The starting design was a helical minibinder of 65 residues, set against a DUF3244 domain-containing protein from Rikenellaceae.

Target sequence: MKKLLITLILMSVLPATLRGDDNIFREIEIRSVEATTRSLDTTPEASIYKDILSISFDASGICSFYIEDCFGATVYTGAFPANGMEYSYDLSGIGEGLLRLVIVNQRSEYEGYFNL

Starting binder sequence: SPELLYVYLKYLDAARSIEEGNKKEAEEKIEYFQELKRRVESKEVRRTIRFYIVLLNIAFQEQFN

The predicted pose of the binder on its target:
Amino acid sequence: MKKLLITLILMSVLPATLRGDDNIFREIEIRSVEATTRSLDTTPEASIYKDILSISFDASGICSFYIEDCFGATVYTGAFPANGMEYSYDLSGIGEGLLRLVIVNQRSEYEGYFNL
Amino acid sequence: SPELLYVYLKYLDAARSIEEGNKKEAEEKIEYFQELKRRVESKEVRRTIRFYIVLLNIAFQEQFN
């Protein structure tokens, strides 16, 4: 039986945590990998909630992404349309610690760091 | 803020559709959030919408998969 309670519990904590506090929903700071490459008017947005990675990019085409652990090993890969929609990925089991998210499209490469 | 209240009430409405097991209605309401995210200018409201989309996706997967 599904419970509305999960949703209601999350409601009760939302006002305190949405102002950039990093306890629950943590934004990943994304930057362009190449300093001389001009980005489009937008950059990807990414956030982490528990083990769920959320990504969007308001651009065009298909983006790919991969996640590296602190030893440089690729521990996750995926792809999503750069259509501005938010896509979620379950990272359960890839390991704890500092991780590097890399997002690639035809024109640019972006990176961000986060902990699990 | 009036925008955050509006978004919160729409979130509750989508969550209710998921709990009730109405898959089609839930899909439509989640898609509405995706469109709302694209139109909203406030960074704070956009961040809130992104978080709600994640929560709705989790709940949807639990209910229907």

All structures here are computed, and each verdict reflects a predicted interface score rather than a measured affinity.

The binder's third helix lay across the target's strands and loops. Its R46, R47 and R50 paired with the target's E45 and E27, while F51, V54, L55 and I58 covered a hydrophobic patch around target Y49. From the second helix, Q34, K37 and R38 held the target loop spanning N83 to E86, and the first helix brushed the target's N-terminal segment. Each variant added mutations to the best binder so far, called the incumbent.

The first variant, A15V with F33L and Q34N, ranked higher than the start. The shorter N34 kept the hydrogen bond to the backbone of target E86 and the contact with M85, but stopped packing against E86. Neither V15 nor L33 touched the target consistently, so any effect they had was probably indirect. Elsewhere, binder R38 gained a salt bridge to target D58. No single mutation can claim the gain, and all three were carried forward in the new incumbent.

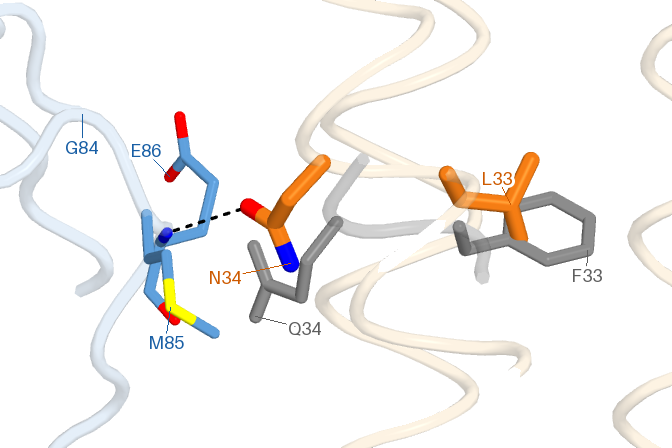
Q34N and F33L near target G84, M85 and E86, with old side chains in gray, new ones in orange and target residues in blue. Only one of the repeated predictions is pictured each time, with dashes for its possible hydrogen bonds; the discussion ignores those that don't recur across predictions.

E44H, R50M and Y52W together were far inferior by the score. Binder E44 had formed a salt bridge with target R19, and R50 another with target E27. H44 kept contact with R19 without the ion pair, and neutral M50 only grazed the nearby glutamates. W52 traded target S12 for L14 and L18. The lost charge pairs are a plausible cause, although the mutations were not tested separately.

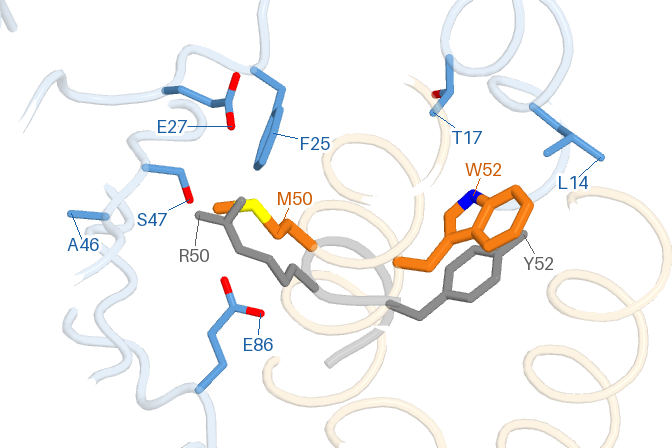
R50M and Y52W among target L14, F25, E27 and E86.

Y11F left the ranking about where it was. Removing the hydroxyl cost the binder a hydrogen bond to the backbone of target L8, and the ring moved from target S12 to M11. That bond apparently mattered little, and the incumbent stayed.

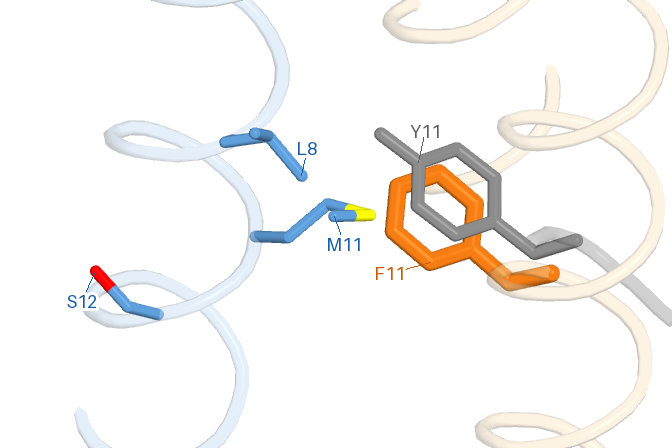
Y11F beside target L8, M11 and S12.

The combination of L12V, Y52P and A59T ranked much lower. V12 loosened a contact with target I9, T59 remained marginal, and P52 lost the tyrosine's hold on target S12. Binder R47 also let go of target D22 and F25. Proline lacks the backbone NH that a helix needs, so it may have distorted the third helix and displaced that arginine.

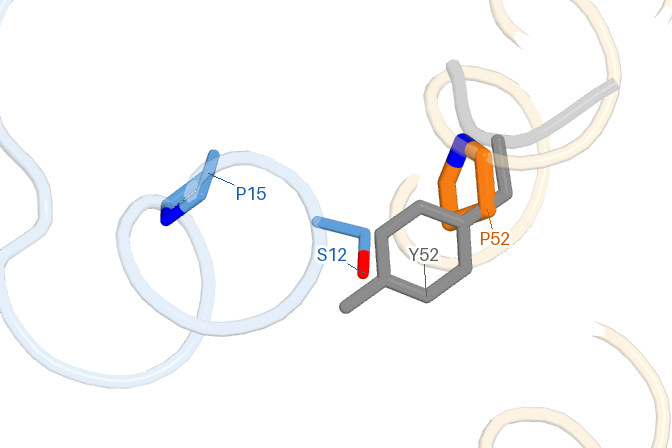
Y52P near target S12 and P15.

With L12W, N34K and R50N, the binder fell far below the incumbent. The complex could not be modelled with confidence, leaving only the old contacts to reason from: L12 against target I9, N34 on the loop at M85 and E86, and R50 paired with E27. Asparagine has neither the reach nor the charge of arginine, though the other mutations could also have been responsible.

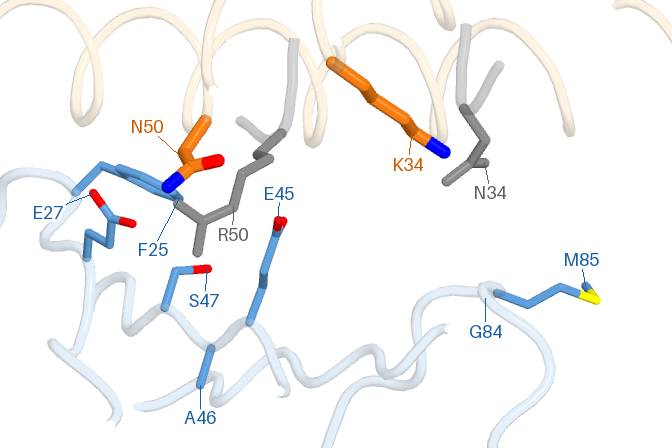
R50N and N34K with target E27, E45, G84 and M85.

E44Q, R46H and R50N likewise proved greatly inferior by the score, with no reliable placement. The original binder residues had formed salt bridges with target R19, E45 and E27, respectively. Swapping them for largely neutral side chains probably removed much of the charge matching that positioned the third helix.

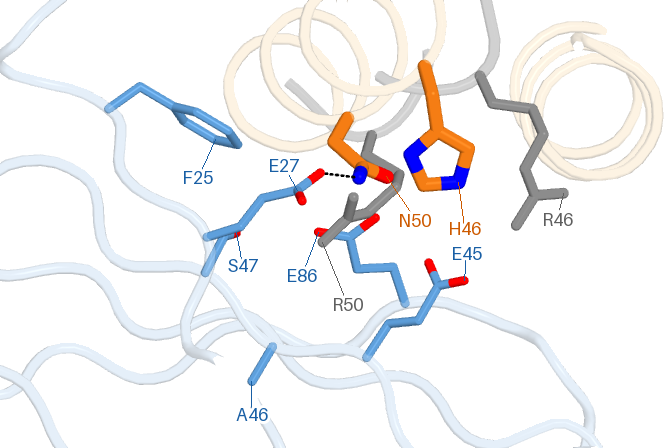
R50N and R46H near target E27, E45 and E86.

A variant carrying Y8F, K37G and A59V ranked far lower. Its position on the target was uncertain. In the incumbent, Y8 had rested on target S12 and V13, and A59 had hardly made contact. K37 had done more, hydrogen bonding to target S56 and the G84 backbone while pairing with E86. Glycine can supply none of those side-chain interactions and tends to weaken helices, making it the leading suspect.

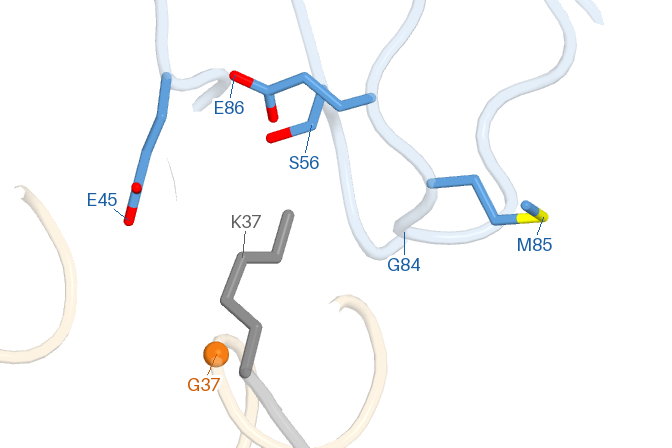
K37G beside target S56, G84 and E86.

N34D, on its own, was inferior by the score. The aspartate still touched target M85 and hydrogen bonded to the E86 backbone, so the contacts do not explain the decline. One possibility is that a negative charge is unwelcome so close to a target glutamate.

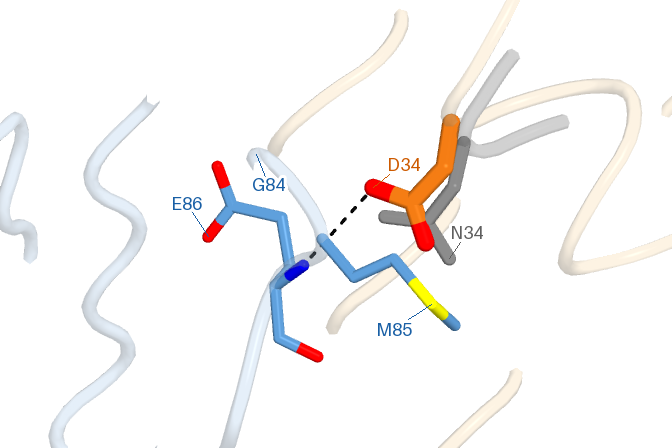
N34D against target G84, M85 and E86.

Y8L, F51S and Y52N sent the ranking sharply down. No trustworthy complex emerged. Both binder tyrosines had contacted the target around S12, while F51 had packed against target L18, F25 and Y49. A small polar serine may have served that hydrophobic patch poorly, but with several rings removed at once, the blame cannot be assigned.

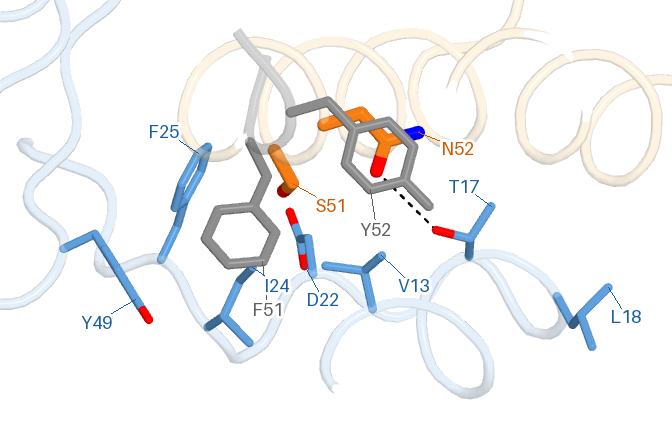
F51S and Y52N near target L18, F25 and Y49.

The single mutation N34F ranked far lower. The model no longer placed the binder confidently. Phenylalanine cannot form a side-chain hydrogen bond as asparagine can, and its ring may be too bulky for the space beside target M85 and E86. Here the loss could be traced to binder position 34 alone.

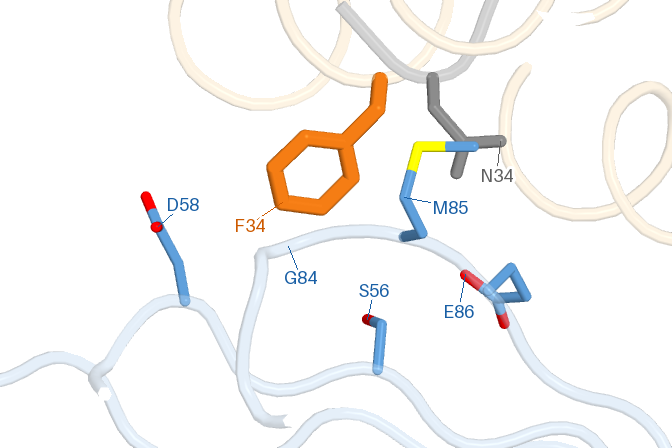
N34F near target S56, M85 and E86.

I18M, N34Q and R46F made a variant that was much inferior by the score. It too lacked a dependable pose. Binder I18 had made no consistent target contact, and glutamine at 34 had been compatible with docking in the starting design. That casts suspicion on R46F, which put an uncharged ring in place of the partner of target E45, although the reversion at 34 may have contributed.

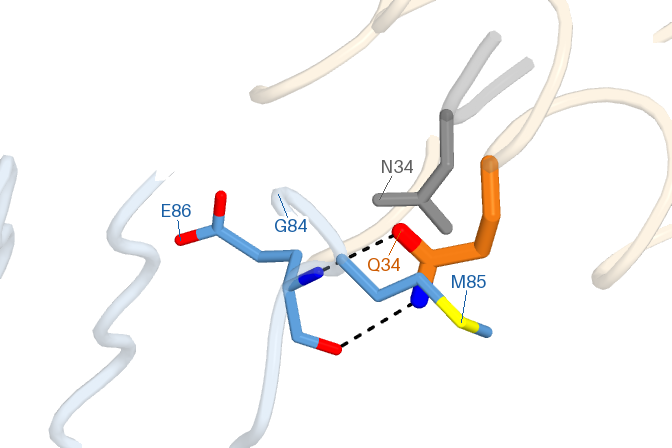
N34Q beside target G84, M85 and E86.

R46K, F51W and L55I also ranked well below the incumbent, a large drop. K46 kept the positive charge but scarcely reached target E45, and the salt bridge disappeared. W51 stayed on target F25 and Y49 while exchanging L18 for A16 and T17, and I55 still packed on Y49. The shorter lysine, the larger ring or the branched isoleucine could each have worsened the fit.

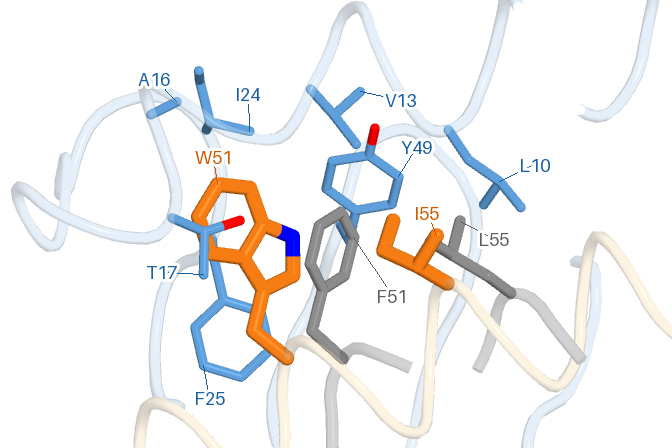
F51W and L55I among target A16, T17, F25 and Y49.

Combining V15W, I53G and N57E gave a far lower rank. The docking was unreliable. Binder V15 had made no steady contact, but I53 had packed against target E86, and N57 had hydrogen bonded to S88 and the E86 backbone. Glycine removed a packing side chain from mid-helix, and glutamate added negative charge near an acidic residue. Either could have hurt, as could the bulk of W15.

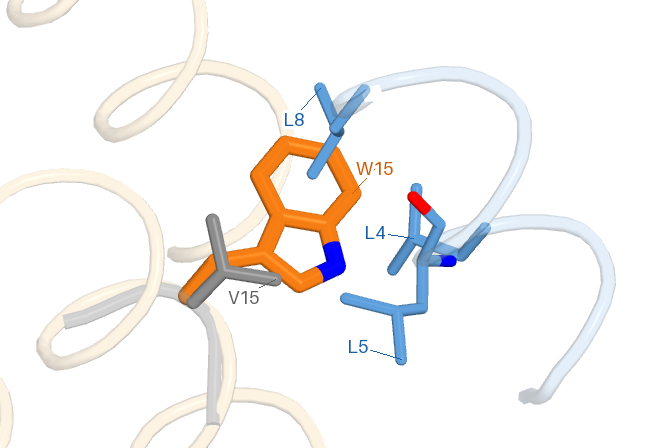
V15W near target L4, L5 and L8, with the variant laid onto the earlier design's pose.

L4Y, E19I and Y52N came out roughly level with the incumbent and were not kept. Binder position 4 remained away from the target, I19 gave up target L5 and only skimmed K2, and N52 lost the interactions with target S12. These contacts with the N-terminal segment therefore looked dispensable. The result also suggests that Y52N was not the main problem when it accompanied Y8L and F51S.

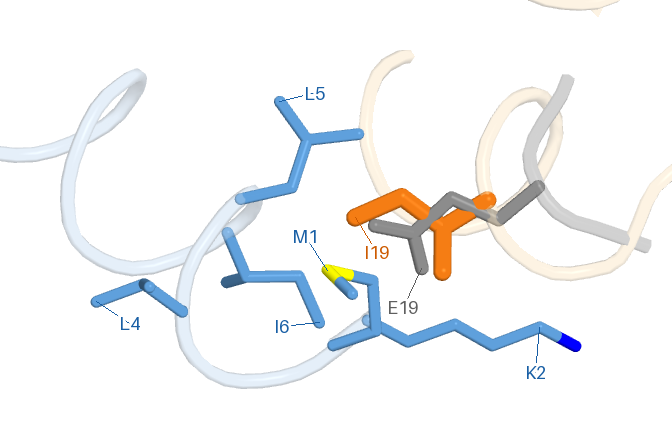
E19I beside target K2, L4 and L5.

N57Y was superior by the score. The asparagine's hydrogen bonds to target E86 and S88 gave way to a tyrosine packed against target I52 and S88. Binder V54 also picked up I52, and F51 reached target I24. The ring appears to have extended the hydrophobic face of the third helix, more than making up for the lost polar bonds. This variant became the incumbent.

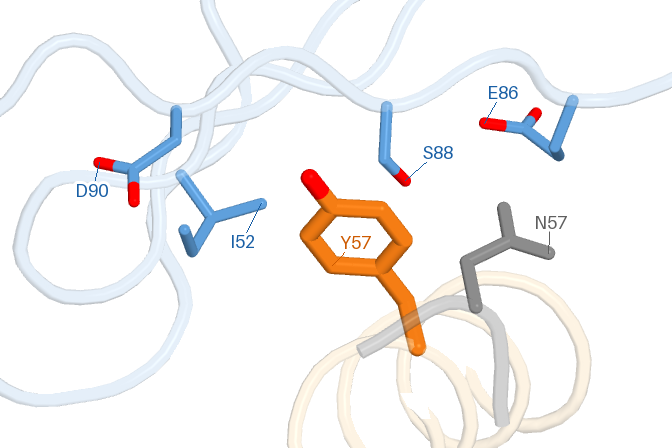
N57Y with target I52, E86, S88 and D90.

Y11W made no real difference to the score. In the new incumbent, binder Y11 had leaned on target L10, whereas the tryptophan found no lasting partner. As with Y11F, the choice of ring here seemed unimportant, and the tyrosine was retained.

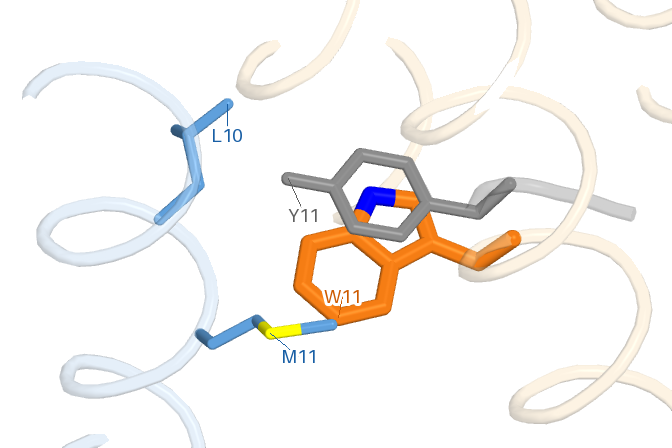
Y11W near target L10 and M11.

E31S, R38K and F51V together ranked higher. S31, like the glutamate before it, only brushed target M85, and K38 preserved the arginine's contacts with the N83 backbone and G84. The phenylalanine at 51 had spread over target V13, T17, I24, F25 and Y49, but valine touched only F25. Meanwhile, binder R50 and V54 both gained contact with F25, and R50 added a salt bridge to target E45, although R47 lost its bridge to E27. A smaller, still hydrophobic residue may have let the helix settle closer, which would fit the poor showing of variants with polar serine or bulky tryptophan. F51V was never isolated, however, and all three mutations were carried forward.

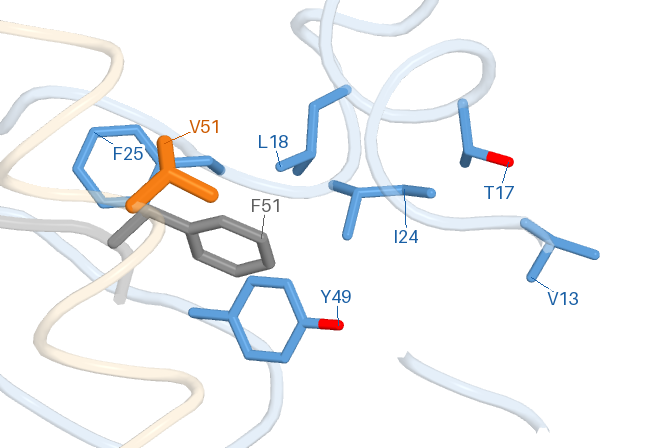
F51V among target V13, T17, I24, F25 and Y49.

That variant was the best overall. It carried A15V, E31S, F33L, Q34N, R38K, F51V and N57Y, ranked far above the start and had a confidently predicted interface.

Final binder sequence: SPELLYVYLKYLDAVRSIEEGNKKEAEEKISYLNELKKRVESKEVRRTIRVYIVLLYIAFQEQFN

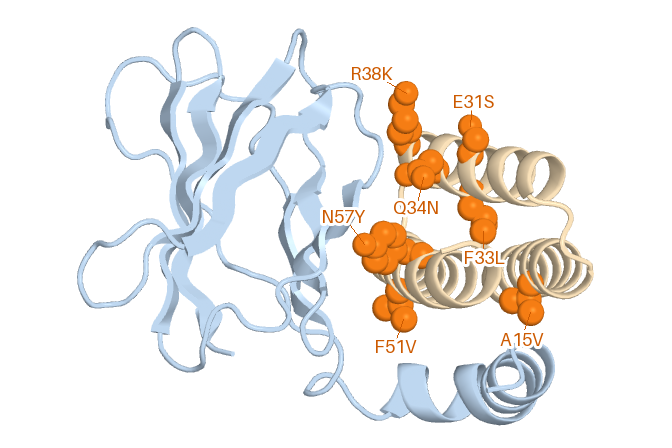
The whole final complex, with the target in pale blue, the binder in pale orange and side chains that differ from the start as orange spheres.

For this target, the predictions favor a helix that combines long positive side chains with a hydrophobic face. Binder R46, R47 and R50 served the acidic target residues D22, E27, E45 and E86. Every variant that replaced R46 or R50 ranked much lower, though always with other mutations present. Binder V51, V54, L55 and I58 covered target F25, Y49 and I52, with I53 against E86. A compact hydrophobic residue suited position 51 in the best design, and tyrosine was preferred to asparagine at 57.

On the second helix, the predictions favor a small neutral amide at 34, with K37 and either lysine or arginine at 38 holding the target loop from N83 to E86. They argue against aspartate or phenylalanine at 34 and, less directly, against glycine or proline in the contacting helices. Contacts with the target's N-terminal segment, such as those of binder positions 11, 19 and 52, appeared to add little to predicted binding.